A methionine on a loop of the target, with a second methionine right beside it, offered a long, flexible, nonpolar side chain for a binder to close around. The target was a putative polyhydroxyalkanoate system protein from Parvularcula, possibly a single domain of it, and the binder was a nanobody of 119 residues.

Target: MARPVTVTISHEHSKEEARRRLDEGIGKLTSQFGSLAKVKHDWRGDTLDFKVRAMMQSVNGNIDVFDDYVRITVVLPDLLAGMAEKVTNNIQKQGQILLEKK

Starting nanobody: QVKLEESGGGLVQAGRSLRLSCAASEHLFSRFVMGWFRQAPGKERESVAVIYKIRDHKSYADSVKGRFTISRDNAKKTLYLQMNSLKPEDTAVYYCAALKDLFELKASWGQGTQVTVSS

Folding the sequences together gives this model.
């Protein structure tokens, strides 16, 4: 059974700057994965949709950008559902770093 | 220093079998995901078979399902790929890879072993 994980991260940027930083972060992931994974993402207004296919598993989700926070939703495949806490913690850590004021 | 080392490749007639082995150092064995990849001349590297630490769950590329079997022997720290009913299309360099988890974005790779299937 697929399991969604949702994380909220505060930010002090404009929406435009928050979007730029999120786009940069996705770009870094794409580069770091190399031949191990395929990463796709598309913006729909203030929502970034993404899909990662790696090691024969697919993870998808979205990031909704608001004035003072973002909401990140990741849908874990059944095999990875038991890792929801680790995924939540990692997203929170990486998202906070990416969206830090300085 | 090589921490993953493939062996067992060679030239074989179509319809025959080969068994590939991947010897792993202690710190690379039992990673979250281990697997076999292959790269044919002029083509991108593709995944063939993976085995997950979670219940030794196994997944296969459609092109090899029913013909190839991935397994591992914990005592020998060795990952295997049994390749039956080989076809010329299976000709490639086969690589072993190990990934600790999805958040460490760095895989360890072997040097590769050539498999050539003649008609």
């Amino acid at each position: 059974m697929a399991r969604p994980v949702t994380v909220t991260i505060s930010h002090e940027h404009s929406k435009e700057e928050a979007r730029r930083r999120l786009d940069e972060g996705i770009g870094k992931l794409t580069s770091q994965f190399g031949s191990l994974a395929k990463v796709k993402h598309d913006w729909r207004g203030d929502t970034l949709d993404f899909k990662v296919r790696a090691m024969m598993q697919s993870v998808n989700g979205n990031i909704d950008v608001f004035d003072d926070y973002v909401r990140i939703t990741v849908v874990l495949p059944d095999l990875l559902a038991g890792m929801a806490e680790k995924v939540t913690n990692n997203i929170q850590k990486q998202g906070q770093i990416l969206l830090e004021k300085k | 220093q090589v921490k993953l080392e493939e062996s067992g490749g060679g030239l074989v007639q179509a319809g025959r079998s080969l068994r590939l082995s991947c010897a792993a150092s202690e710190h690379l064995f039992s990673r979250f995901v281990m697997g076999w990849f292959r790269q044919a001349p002029g083509k991108e590297r593709e995944s063939v078979a993976v085995i997950y630490k979670i219940r030794d769950h196994k997944s296969y590329a459609d092109s090899v399902k029913g013909r190839f079997t991935i397994s591992r022997d914990n005592a020998k720290k060795t990952l295997y790929l049994q390749m039956n009913s080989l076809k010329p299309e299976d000709t490639a360099v086969y690589y072993c890879a190990a990934l600790k988890d999805l958040f460490e974005l760095k895989a360890s790779w072997g040097q590769g072993t050539q498999v050539t299937v003649s008609s």

Numbering runs sequentially along each chain, with no antibody scheme. All structures and outcomes here were computed, and none was confirmed by experiment.

At the start, the binder's V33, F37, V50 and Y52 surrounded that methionine, the target's M55. The binder's CDR2 also covered the target's M56, Q57 and L79, while CDR3 reached F33, L36, V87 and N90. Each trial altered the working design, meaning the best one so far.

In trial 1, A97W in CDR3 left predicted affinity about level. Alanine had made no steady contact, whereas tryptophan reached the target's L36 and M55. The binder's F37 meanwhile traded M55 for the target's S35, and its I54 lost L79, so gains and losses may have cancelled. The substitution was set aside.

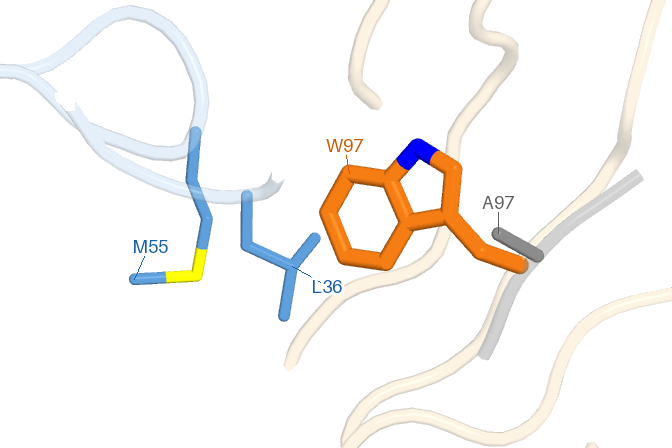
A97W beside the target's L36 and M55, with the old side chain gray, the new one orange and target residues blue. Here and below, any dashes link polar atoms that lie close in one sampled model; a bond that most other predictions lack is treated as absent in the text.

Trial 2, A107R in CDR3, came out roughly even in the prediction and was not kept. Alanine had rested on the target's L36, but the long, charged arginine found no steady partner. The pose shifted and the binder's L99 met the target's M55, perhaps making up the loss.

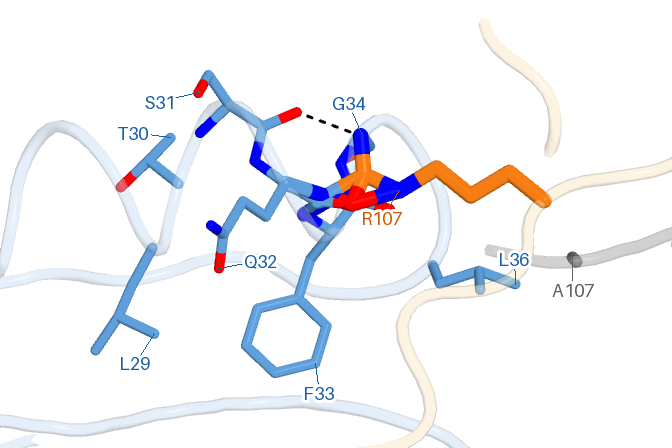
A107R with the target's L29 through G34 and L36.

H57Y in CDR2, trial 3, made little difference to predicted binding. Tyrosine lay against the target's L79 as histidine had, although the binder's I54 lost touch with that leucine. Either ring seemed able to cover it, and histidine stayed.

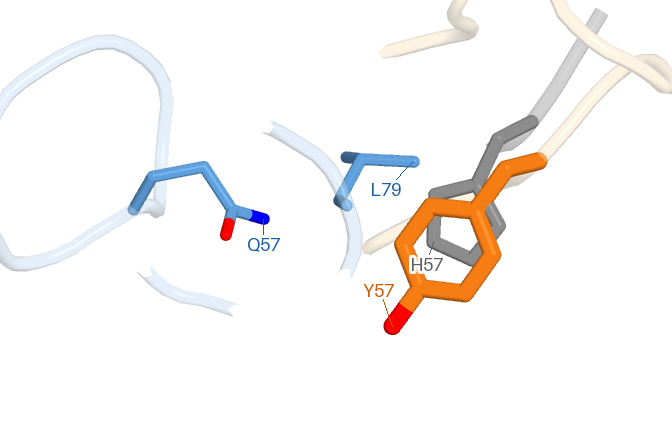
H57Y near the target's Q57 and L79.

With L105T in trial 4, predicted affinity held about steady. This CDR3 leucine had touched the target's F33, and threonine touched both Q32 and F33. A large nonpolar side chain was apparently unnecessary against this helix, but the working design remained as it was.

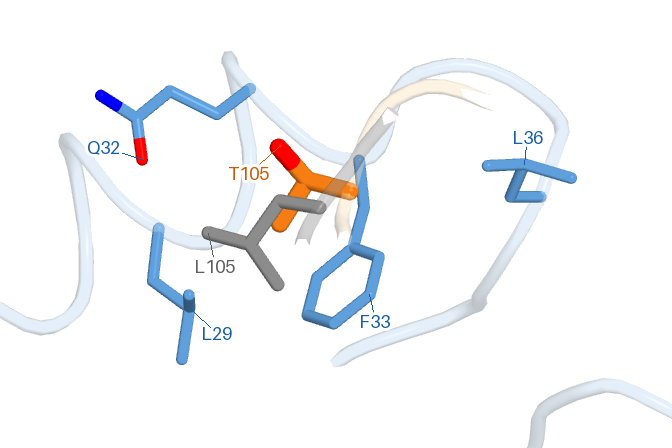
L105T among the target's L29, Q32, F33 and L36.

Trial 5, R31L in CDR1, was predicted to boost binding. Neither arginine nor leucine made steady contact with the target, and the only addition lay elsewhere, between the binder's framework W109 and the target's S35. The contacts offered no clear explanation. R31L entered the working design.

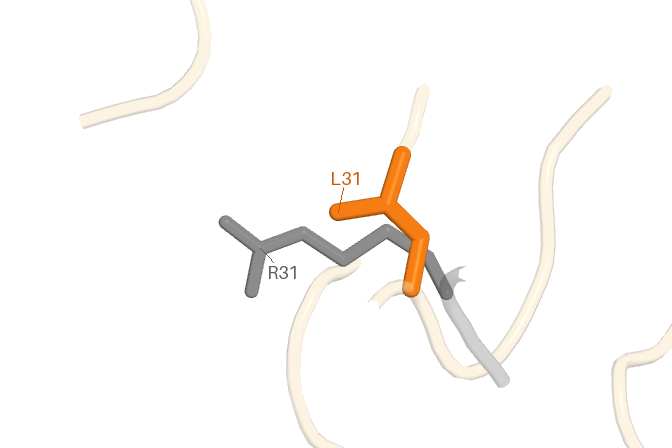
R31L, with no target residue near enough to be drawn.

For L102H in CDR3, trial 6, predicted affinity fell. Leucine had leaned on the target's M83, and the more polar histidine held no steady contact. The binder's F103 also came away from V87 and N90, and its L105 exchanged Q32 for N90. Despite a hydrogen bond gained between the binder's Y52 and the target's Q57, losing a nonpolar partner for M83 probably unsettled the loop. Leucine was retained.

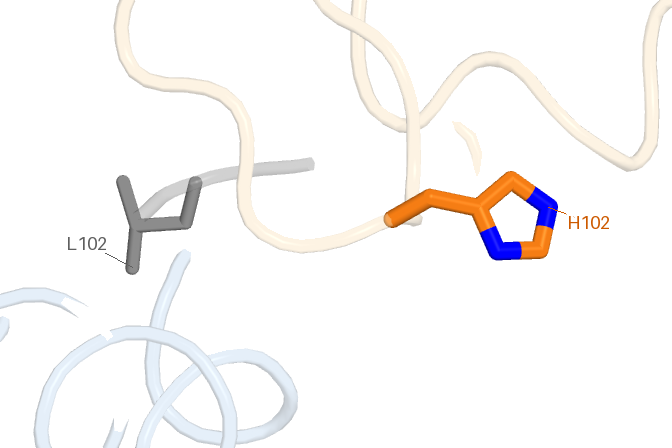
L102H, with the old binder laid onto the new pose and no target residue near enough to be drawn.

In trial 7, V33F in the binder's CDR1 came out behind in the prediction and was dropped. Both side chains met the target's M55, and the binder's Y52 gained a hydrogen bond to Q57. However, the framework residues R45 and W109 lost the target's S35, and F37 lost L36. The bulkier ring may have pushed the framework away from that loop.

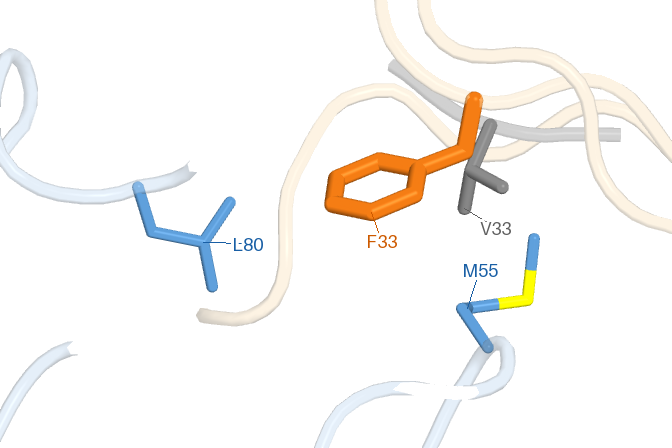
The binder's V33F beside the target's M55 and L80.

Trial 8 combined E104K+L105P in CDR3, and predicted affinity rose. Position 104 had no steady contact with either charge. At 105, leucine had by now been touching the target's L29, Q32 and F33, and proline kept Q32 and F33. The binder's F103 gained the target's M83, while its R45 lost S35. Proline may have stiffened the loop usefully, but neither substitution was tested alone, so the credit belonged to the pair. Both were carried forward.

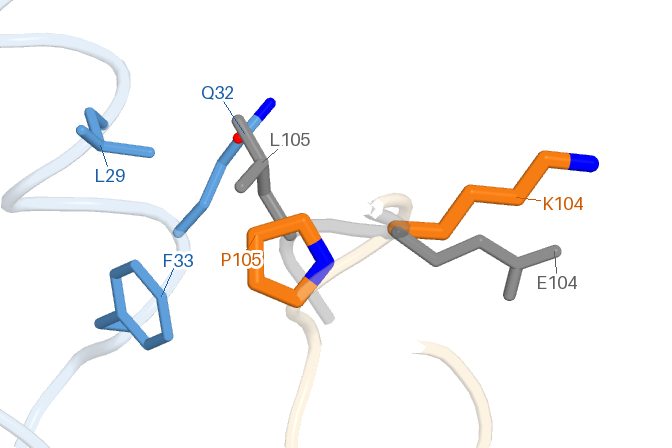
E104K+L105P with the target's L29, Q32 and F33.

Y52T in CDR2, trial 9, was predicted to diminish binding sharply. Tyrosine had hydrogen-bonded to the backbone of the target's M55 while lying against M55, Q57 and L79. With threonine, the complex could not be placed with confidence. Its hydroxyl sits on a short stalk, probably unable to replace either the reach or the surface of the ring. Tyrosine stayed.

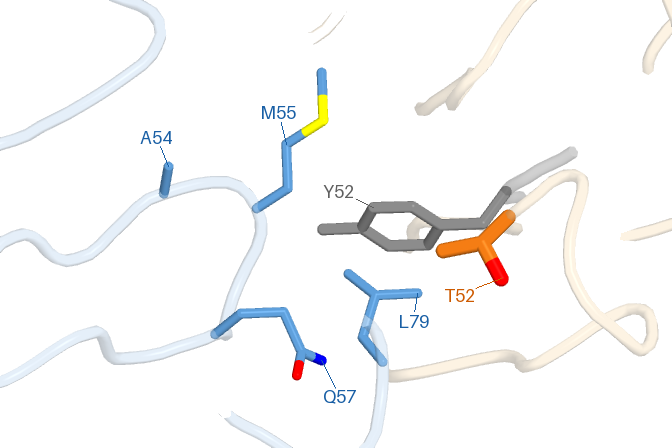
Y52T near the target's A54, M55, Q57 and L79.

Trial 10, Y52R, came out far behind in the prediction and was also discarded. Arginine has length and can donate hydrogen bonds, yet no reliable arrangement emerged to replace tyrosine's contacts. Together, the two variants suggested that this spot needed an uncharged ring combined with a well-placed hydroxyl.

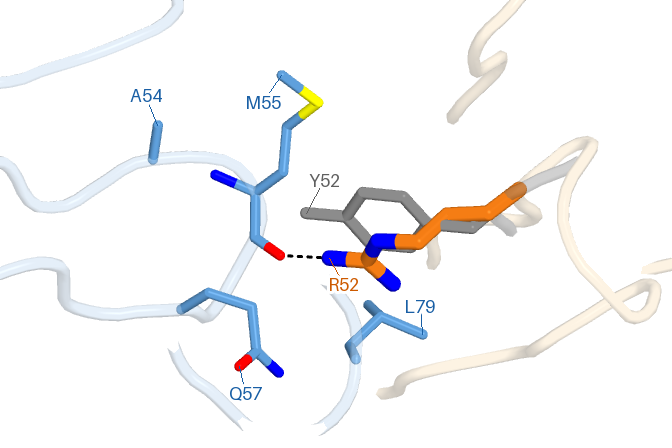
Y52R near the target's A54, M55, Q57 and L79.

Under H57L, trial 11, predicted affinity declined. Leucine still touched the target's L79, so the contacts did not account for the drop. Since tyrosine had been tolerated, a flat ring may have fitted here better than a branched chain. Histidine was kept.

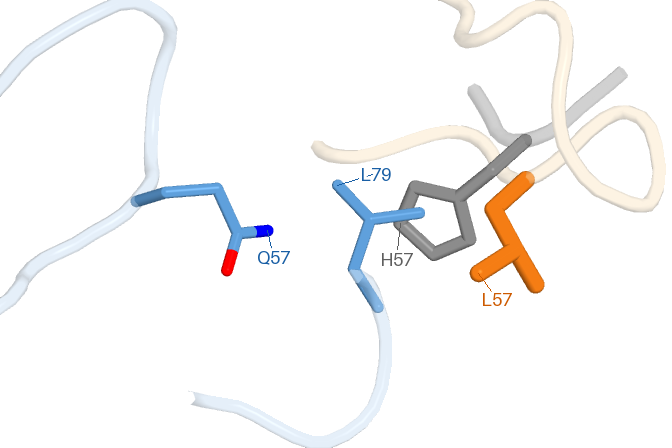
H57L near the target's Q57 and L79.

Trial 12, S59N in CDR2, was predicted to diminish binding. Asparagine preserved serine's contact with the target's M56 and added a hydrogen bond to its backbone. That bond may not have repaid the cost of fitting a larger polar group and stripping away its water. Serine remained.

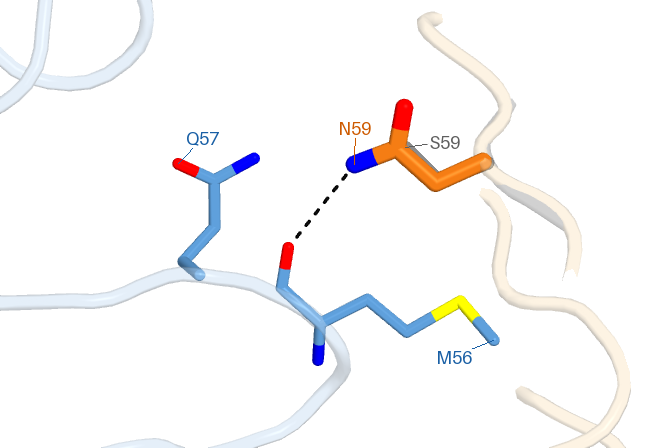
S59N beside the target's M56 and Q57.

L99T in CDR3, trial 13, sent predicted affinity down steeply. Leucine had been in contact with the target's L36, whereas threonine only grazed M55. The shorter, more polar side chain likely left a gap in this nonpolar patch, and it was not adopted.

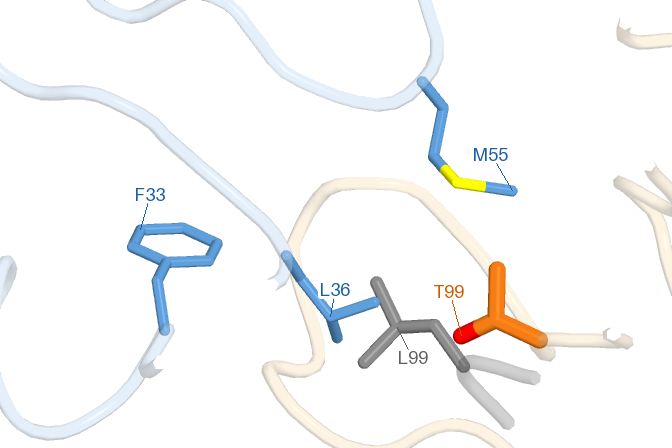
L99T among the target's F33, L36 and M55.

In trial 14, G35L+F103L came out far behind in the prediction. In CDR1, glycine had only brushed the target's M55, and leucine pressed against it. The binder's L99 and L102 also gained M55, but its V33 and F37 lost it, and its F32 lost M83. In CDR3, phenylalanine had spanned the target's M83, K86, V87 and N90, while leucine kept only K86 and N90. Crowding at M55, thinner cover of the helix, or both could have been responsible. Neither substitution was kept.

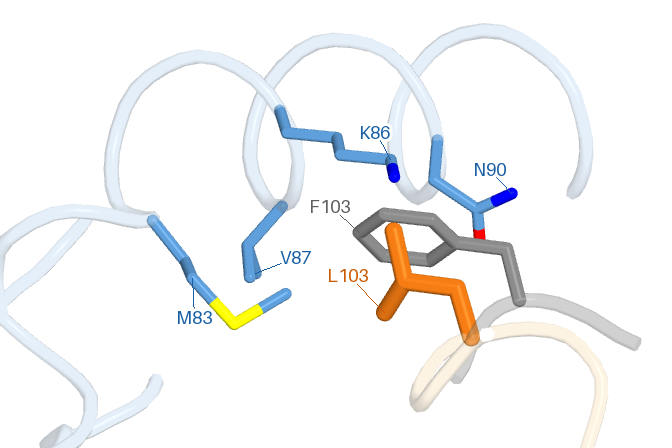
F103L with the target's M83, K86, V87 and N90.

Trial 15 paired V50I+H57W in CDR2, and predicted affinity fell a long way. Valine had touched the target's M55 and M56, and histidine its L79, but the variant yielded no dependable placement. Both side chains grew, which suggested crowding, though the blame could not be divided. The pair was discarded.

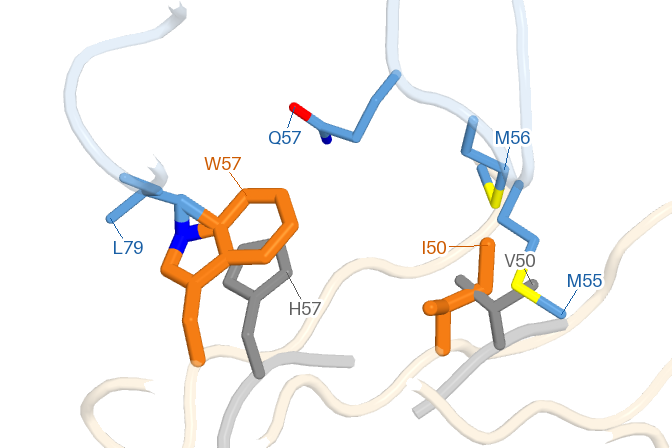
V50I+H57W near the target's M55, M56, Q57 and L79.

Trial 16 returned to A97W, which came out ahead in the prediction and was kept. Alanine had scarcely reached the target's L36, while tryptophan lay against both L36 and M55. The binder's L99 gained M55 as its V33 and F37 lost it. The substitution had been neutral in trial 1, so its value apparently depended on the changes adopted since then, which may have helped CDR3 accommodate the large ring.

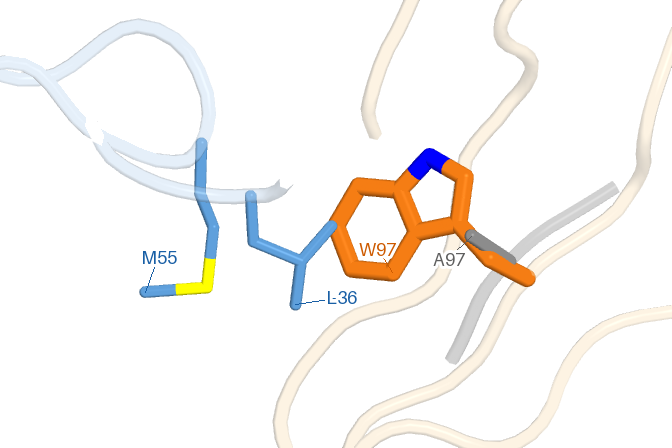
A97W beside the target's L36 and M55.

The best design overall carried R31L+A97W+E104K+L105P. It came out far ahead of the start in the prediction, with a moderately confident interface.

Final nanobody: QVKLEESGGGLVQAGRSLRLSCAASEHLFSLFVMGWFRQAPGKERESVAVIYKIRDHKSYADSVKGRFTISRDNAKKTLYLQMNSLKPEDTAVYYCWALKDLFKPKASWGQGTQVTVSS

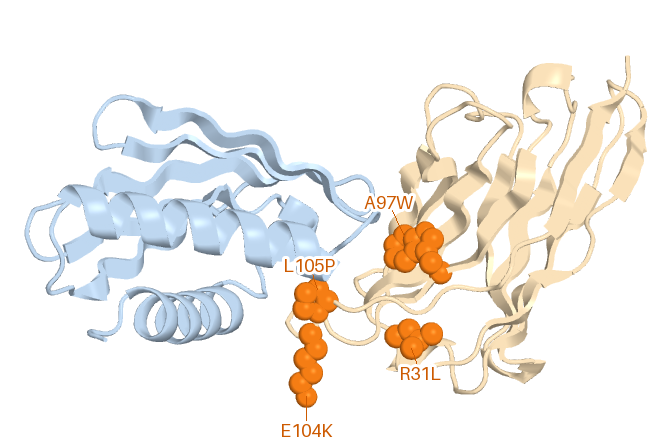
The whole final complex, with the target pale blue, the binder pale orange and the side chains that differ from the start as orange spheres.

Taken together, the predictions favored a largely nonpolar fit around the target's M55 and L36. The binder's Y52 supplied a ring against Q57 and L79 and a hydrogen bond to the M55 backbone. Leucine at 99 and, in the later background, tryptophan at 97 covered the M55 and L36 patch. Leucine at 102 met the target's M83, and F103 extended from there to K86, V87 and N90, though its own contribution was never isolated. Histidine or tyrosine suited binder position 57, and small serine suited 59. Leucine at 31 and the K104 and P105 pair were favored for less obvious reasons. The final model also held salt bridges from the binder's E44 and R55 to the target's K38 and D78, respectively, neither probed by a trial.

The predictions argued against trading Y52 for a short or charged residue, putting polar side chains at 99 or 102, and enlarging the binder's V33 or S59. They also disfavored the pairs G35L+F103L and V50I+H57W, each of which added bulk beside the target's M55.